A proline on a strand of the target, flanked by exposed hydrophobic side chains, marked the site where this nanobody was modelled. The target was a KEOPS complex Pcc1-like subunit from unclassified Halobacteriales.

Target sequence: MMILHKTRGDQHATERTFRVRTAIRVPRNDGSELLADATRRVETTEGVDSAEVVELHGVDPGLSATTVRLEIRVDAKLEVAVLERRLADAPGVETVGNVERE

Starting nanobody: QVQLQESGGGSVQAGGSLTLSCAASGYTKNIVASGWFRQAPGKENEGVAAITYDTGKTTYADSVKGRFTISRDNAKDTVYLRMNSLKPEDTAIYYCASWILSAGVKLLGLYWGQGTQVTVSS

Structures and outcomes alike were computed, not measured, and each change in binding reflects how a model judged the predicted interface. Numbering runs sequentially along each chain, without an antibody scheme.

At the start, binder A33, A50, T52 and W99 gathered around that proline, target P61. CDR3 lay along target E33, L34 and L35, while framework residues F37 and N45 met target R28. Each step was built on, and compared with, the parent, the best design up to that point.

## Step 1: V32I

V32I, in CDR1, was expected to leave binding about the same. Isoleucine rested against target V59 just as valine had, so the extra carbon apparently offered little. Elsewhere, binder W112 reached target R28 and binder T52 slipped off target P61. The parent stayed.

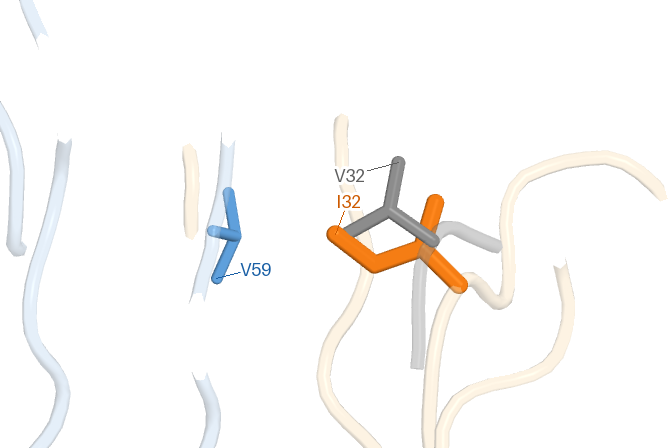
V32I beside target V59, with the old side chain in gray, the new one in orange and target residues in blue. Throughout, dashed lines are the polar contacts of just the one model drawn; some don't hold up in repeat predictions, and the text doesn't count them.

## Step 2: L108I

L108I made the nanobody far less likely to bind, by the model. This CDR3 leucine had packed against target L34, L35 and V59, while its backbone hydrogen-bonded to target E33 and L34. With isoleucine, no reliable pose emerged. Branching next to the backbone may have spoiled the fit despite the similar size and hydrophobicity.

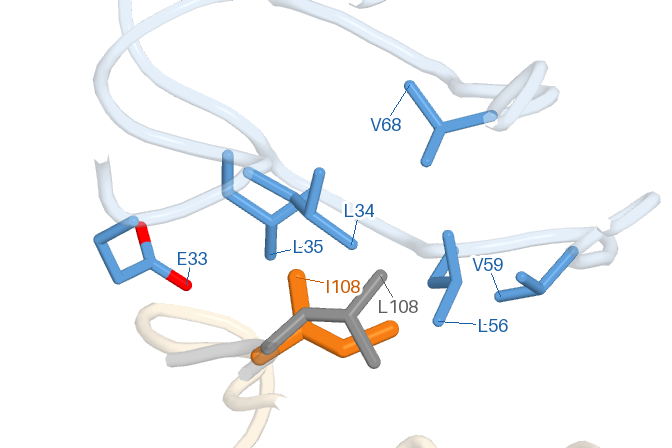
L108I with target E33, L34, L35 and V59.

## Step 3: L101S

With L101S, predicted binding hardly moved. The CDR3 leucine had leaned on target L56, which serine only grazed, suggesting that this hydrophobic contact contributed little. The edit was not kept.

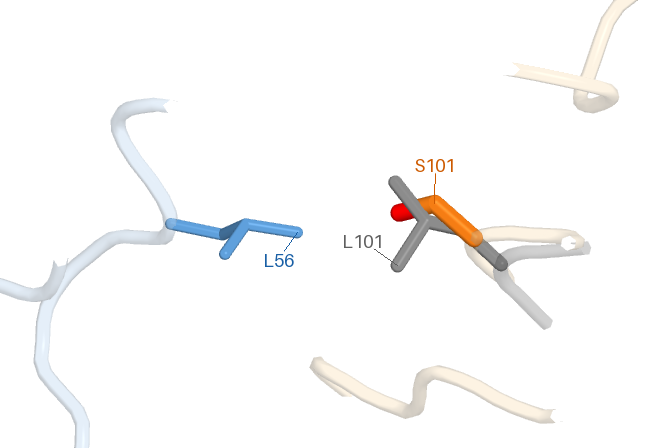
L101S next to target L56.

## Step 4: A33K+W99Q+L101W+L107H

A33K+W99Q+L101W+L107H was expected to hurt badly. In the parent, CDR1's A33 and CDR3's W99 met target P61, W99 also held target T66, and binder L101 and L107 touched target L56 and E33, respectively. The model could not place the variant with confidence. Polar groups around the proline were a plausible cause, but the four edits could not be separated here.

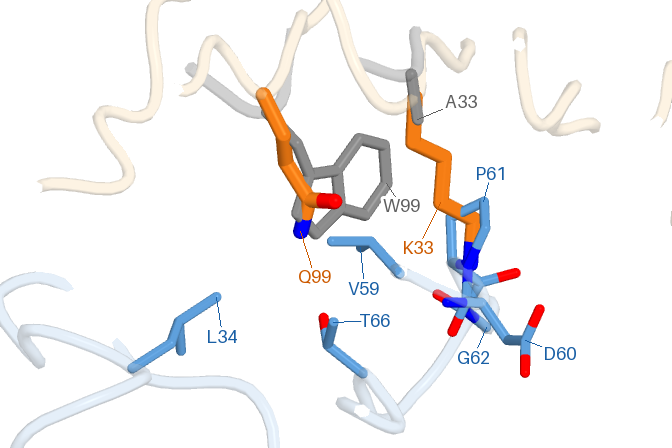
W99Q and A33K, laid onto the parent's pose, near target V59, P61 and T66.

## Step 5: L108R

The model judged L108R much less likely to bind and found no dependable pose. Arginine would have brought a long, charged side chain to target L34, L35 and V59, which probably could not compensate for burying it.

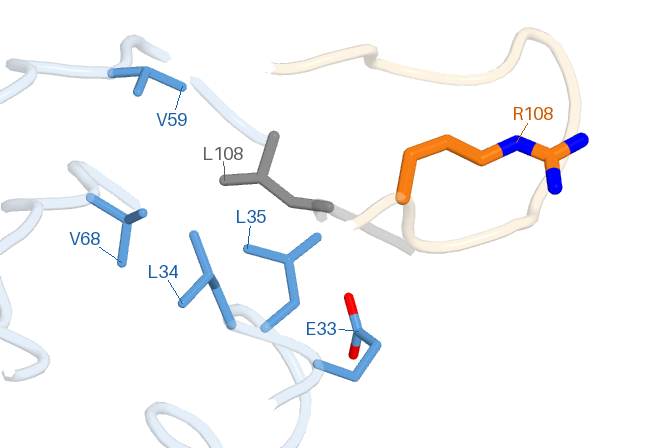
L108R, laid onto the parent's pose, with target L34, L35 and V59.

## Step 6: L108P

L108P was predicted to hurt severely, and its placement was also uncertain. Proline lacks a backbone NH and restricts the chain's shape, so it may have disrupted the hydrogen bonds to target E33 and L34 as well as shortening leucine's reach.

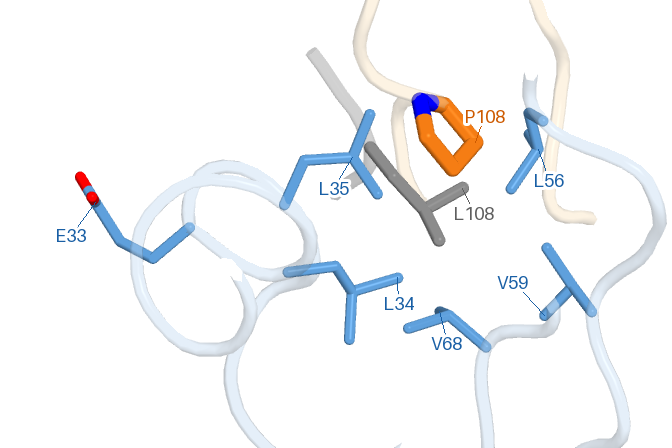
L108P near target E33, L34 and L35.

## Step 7: L108E

Binding became far less likely with L108E, according to the model, which settled on no trustworthy pose. A carboxylate would be costly to strip of water against target L34, L35 and V59. With both charges faring poorly, the patch appeared to need a nonpolar partner.

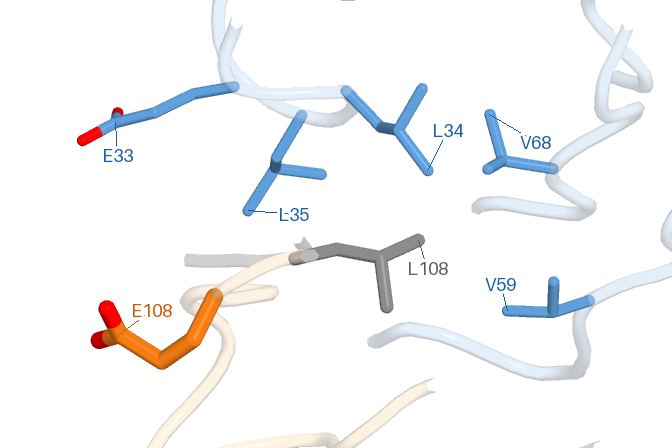
L108E with target E33, L34, L35 and V59.

## Step 8: K106E

K106E, in CDR3, was expected neither to help nor to hurt. Lysine had hydrogen-bonded to the backbone of target V53, whereas glutamate merely brushed target L35. Neither that bond nor the positive charge seemed important, and the parent was retained.

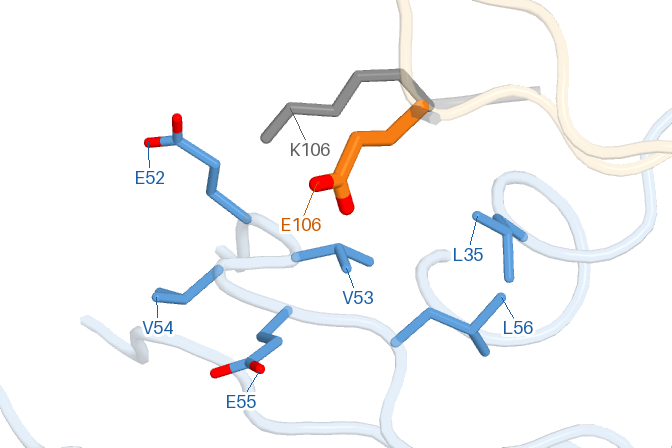
K106E near target L35 and V53.

## Step 9: I51H+L101F+L107I+L108Y

Together, I51H+L101F+L107I+L108Y left the design much less likely to bind, by the model. CDR2's I51 had only skimmed target P61, while the three CDR3 leucines had covered target L56, E33 and the L34, L35 and V59 patch. No convincing pose remained. Earlier steps made position 108 a suspect, though this variant did not isolate it.

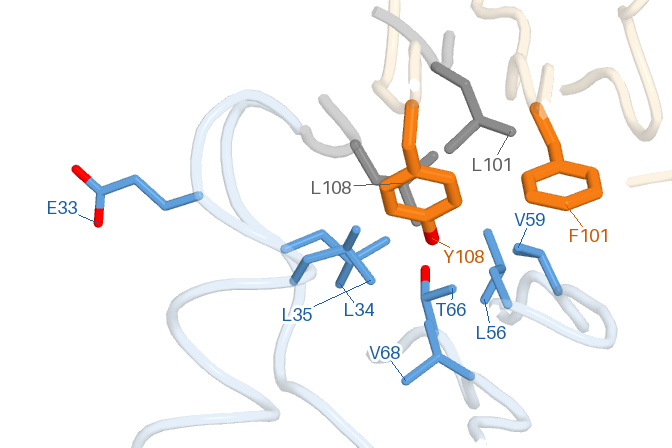
L108Y and L101F with target L34, L35, L56 and V59.

## Step 10: W99Q

W99Q alone was expected to hurt greatly. Tryptophan had packed on target P61 and T66 and hydrogen-bonded to T66, and without it the pose became unreliable. Glutamine can form hydrogen bonds but offers no aromatic face for a proline to lie against. This edit could have accounted for step 4 by itself.

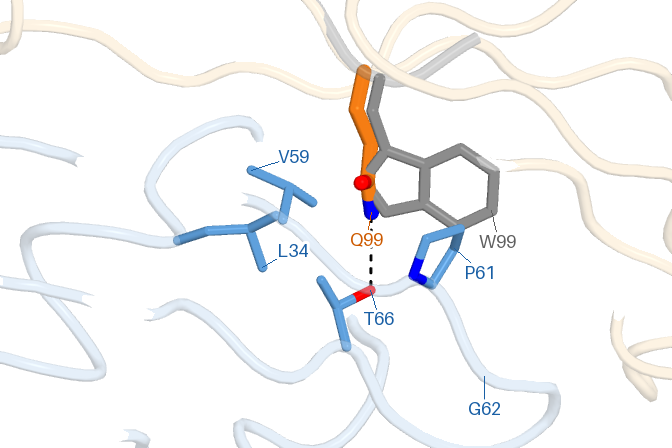
W99Q beside target P61 and T66.

## Step 11: L108Y

On its own, L108Y made binding far less likely in the model. Tyrosine packed against target E33, losing leucine's backbone bonds and its contacts with target L34, L35 and V59. Binder L107 left target E33 to take over the backbone pairing with L34, and binder V105 met target L35. The loop seemed to have shifted because the ring did not fit where leucine had.

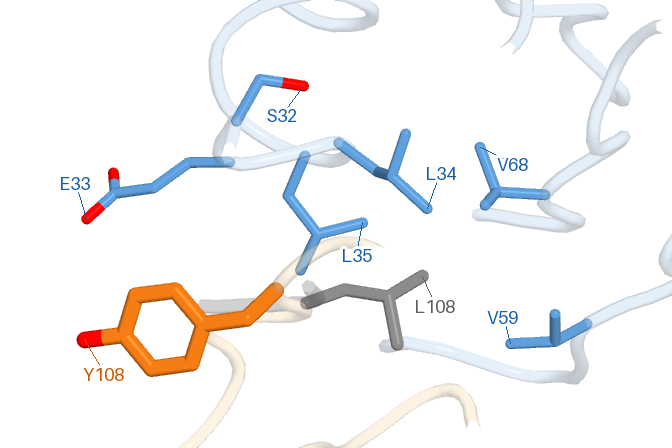
L108Y with target E33, L34, L35 and V59.

## Step 12: A33M

A large loss of binding was predicted for A33M. The CDR1 alanine had sat against target P61, and methionine gave no credible pose. Since methionine is also nonpolar, crowding was the likeliest explanation, one that could also apply to the lysine in step 4.

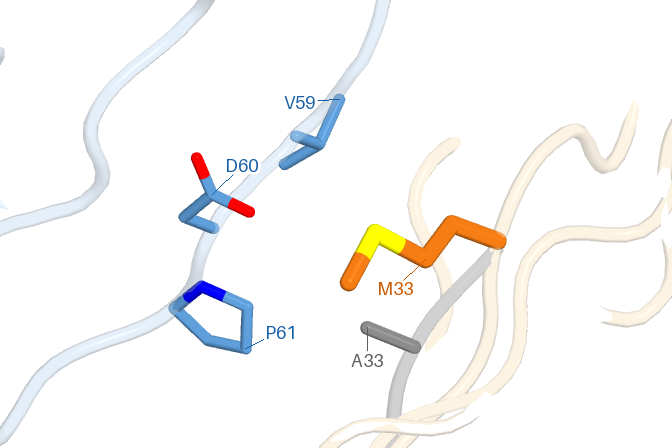
A33M near target V59, D60 and P61.

## Step 13: L110V

L110V was expected to hurt. The CDR3 leucine had packed on target R28, but the shorter valine lost that contact and only grazed target L34. Length probably mattered for reaching the arginine. Binder T52 also traded its packing on target P61 for a hydrogen bond to the backbone of target V59.

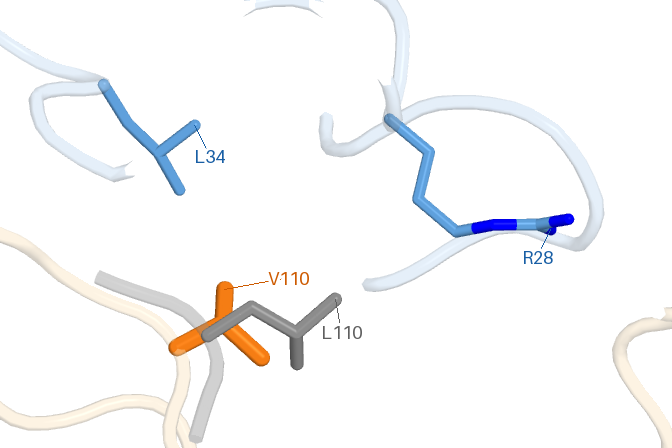
L110V with target R28 and L34.

## Step 14: V105G+K106L+L107S+L110E

The CDR3 combination V105G+K106L+L107S+L110E was less likely to bind, by the model. On the binder, G105 still skimmed target L35, L106 packed on target V53, and S107 kept the contact with target E33. Binder E110 made only glancing contacts around target R28, with no salt bridge, and binder N45 lost its backbone bond to that arginine. Binder W112 reached it instead, and T52 shifted as in step 13. Losing L110 may have been costly again, though no single edit could be blamed.

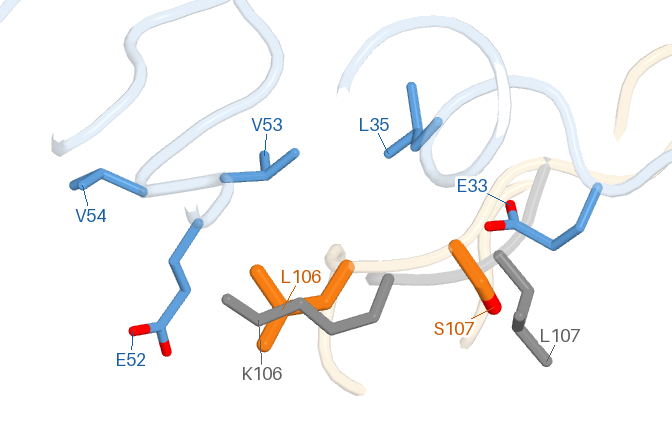
K106L and L107S near target E33, L35 and V53.

## Step 15: W99F

The model expected W99F to hurt, though less than glutamine had. Phenylalanine still packed on target P61 and T66 and added target L34 and V59, but could not hydrogen-bond to T66. Binder T52 left target P61 to bond with target V59 and D60, binder A33 touched target V59, and binder L110 lost target R28. An aromatic ring apparently preserved the pose, while tryptophan's size and ring NH suited it better.

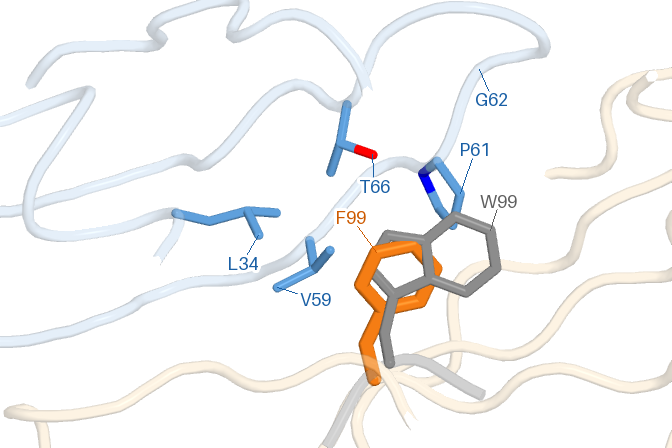
W99F with target L34, V59, P61 and T66.

## Step 16: K106L

K106L by itself was expected to help. Leucine exchanged lysine's hydrogen bond for packing on target L35 and V53, and binder W112 gained contact with target R28. Since lysine and glutamate had performed alike, covering nonpolar surface was the probable benefit. The loss in step 14 thus seemed to stem from the accompanying edits. This design became the parent.

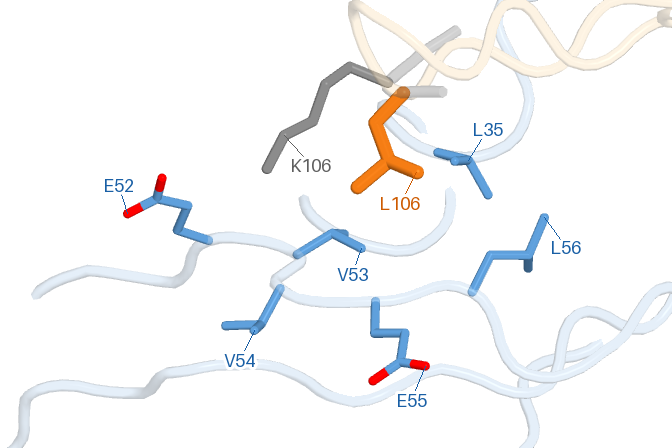
K106L beside target L35 and V53.

## Step 17: T52N

Adding T52N, in CDR2, made the nanobody more likely to bind, by the model. Asparagine kept threonine's packing on target P61 and added hydrogen bonds to target D60 and the backbone of target V59. Threonine had made such bonds only in variants where it left the proline, so the longer amide plausibly allowed both at once. The edit was carried forward alongside K106L.

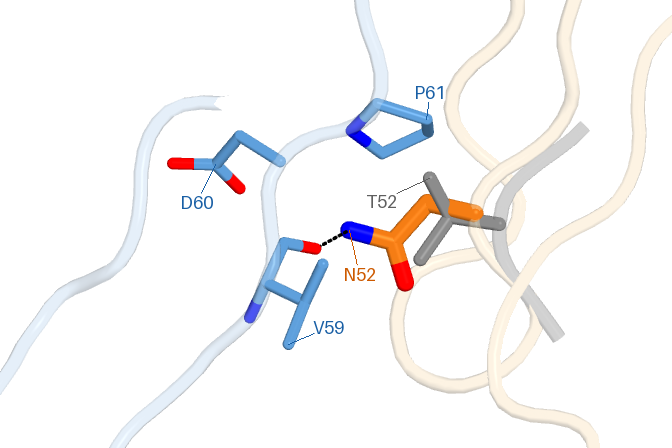
T52N with target V59, D60 and P61.

## Step 18: N30G+A33G+L107S+G109Y

N30G+A33G+L107S+G109Y was expected to help. In CDR1, position 30 had no lasting target contact before or after, and G33 only brushed target P61, where alanine had packed. In CDR3, S107 kept the contact with target E33, and Y109 packed on target S32 and E33, where glycine had made no steady contact. Binder L106 also firmed up against target L35. The tyrosine's added surface was an appealing explanation, but no variant isolated it. All four edits were kept.

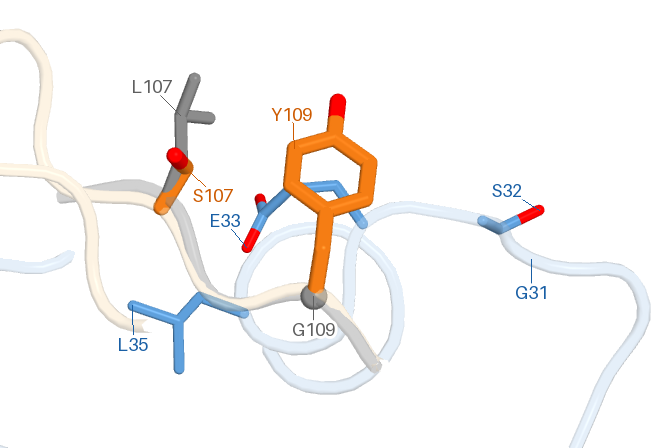
L107S and G109Y near target S32, E33 and L35.

## What the predictions favored

The best design was that of step 18, carrying N30G+A33G+T52N+K106L+L107S+G109Y. It had a confidently modelled interface and was predicted to be far more likely to bind than the starting nanobody.

Final nanobody: QVQLQESGGGSVQAGGSLTLSCAASGYTKGIVGSGWFRQAPGKENEGVAAINYDTGKTTYADSVKGRFTISRDNAKDTVYLRMNSLKPEDTAIYYCASWILSAGVLSLYLYWGQGTQVTVSS

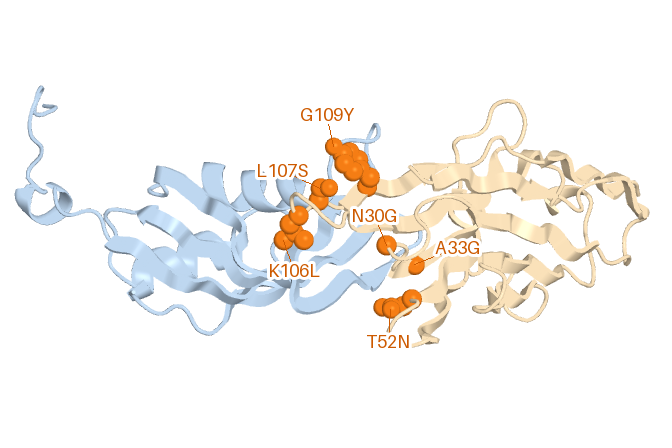
The whole final complex, with the target in pale blue, the binder in pale orange and side chains that differ from the start as orange spheres.

The predictions favored two anchors on the binder: leucine at 108, covering target L34, L35 and V59 with its backbone bonded to E33 and L34, and tryptophan at 99, against target P61 and T66. Around them, they preferred asparagine at 52 for target V59, D60 and P61, leucine at 106 near target L35, and leucine at 110 against target R28. A small residue suited binder position 33, and tyrosine at 109 was promising, though tested only in combination. Binder positions 32 and 101 tolerated the single edits tried.

The changes to avoid, by the model, were charge, proline, an aromatic ring or even isoleucine at binder position 108, a smaller side chain at 99 or 110, and a long one at 33.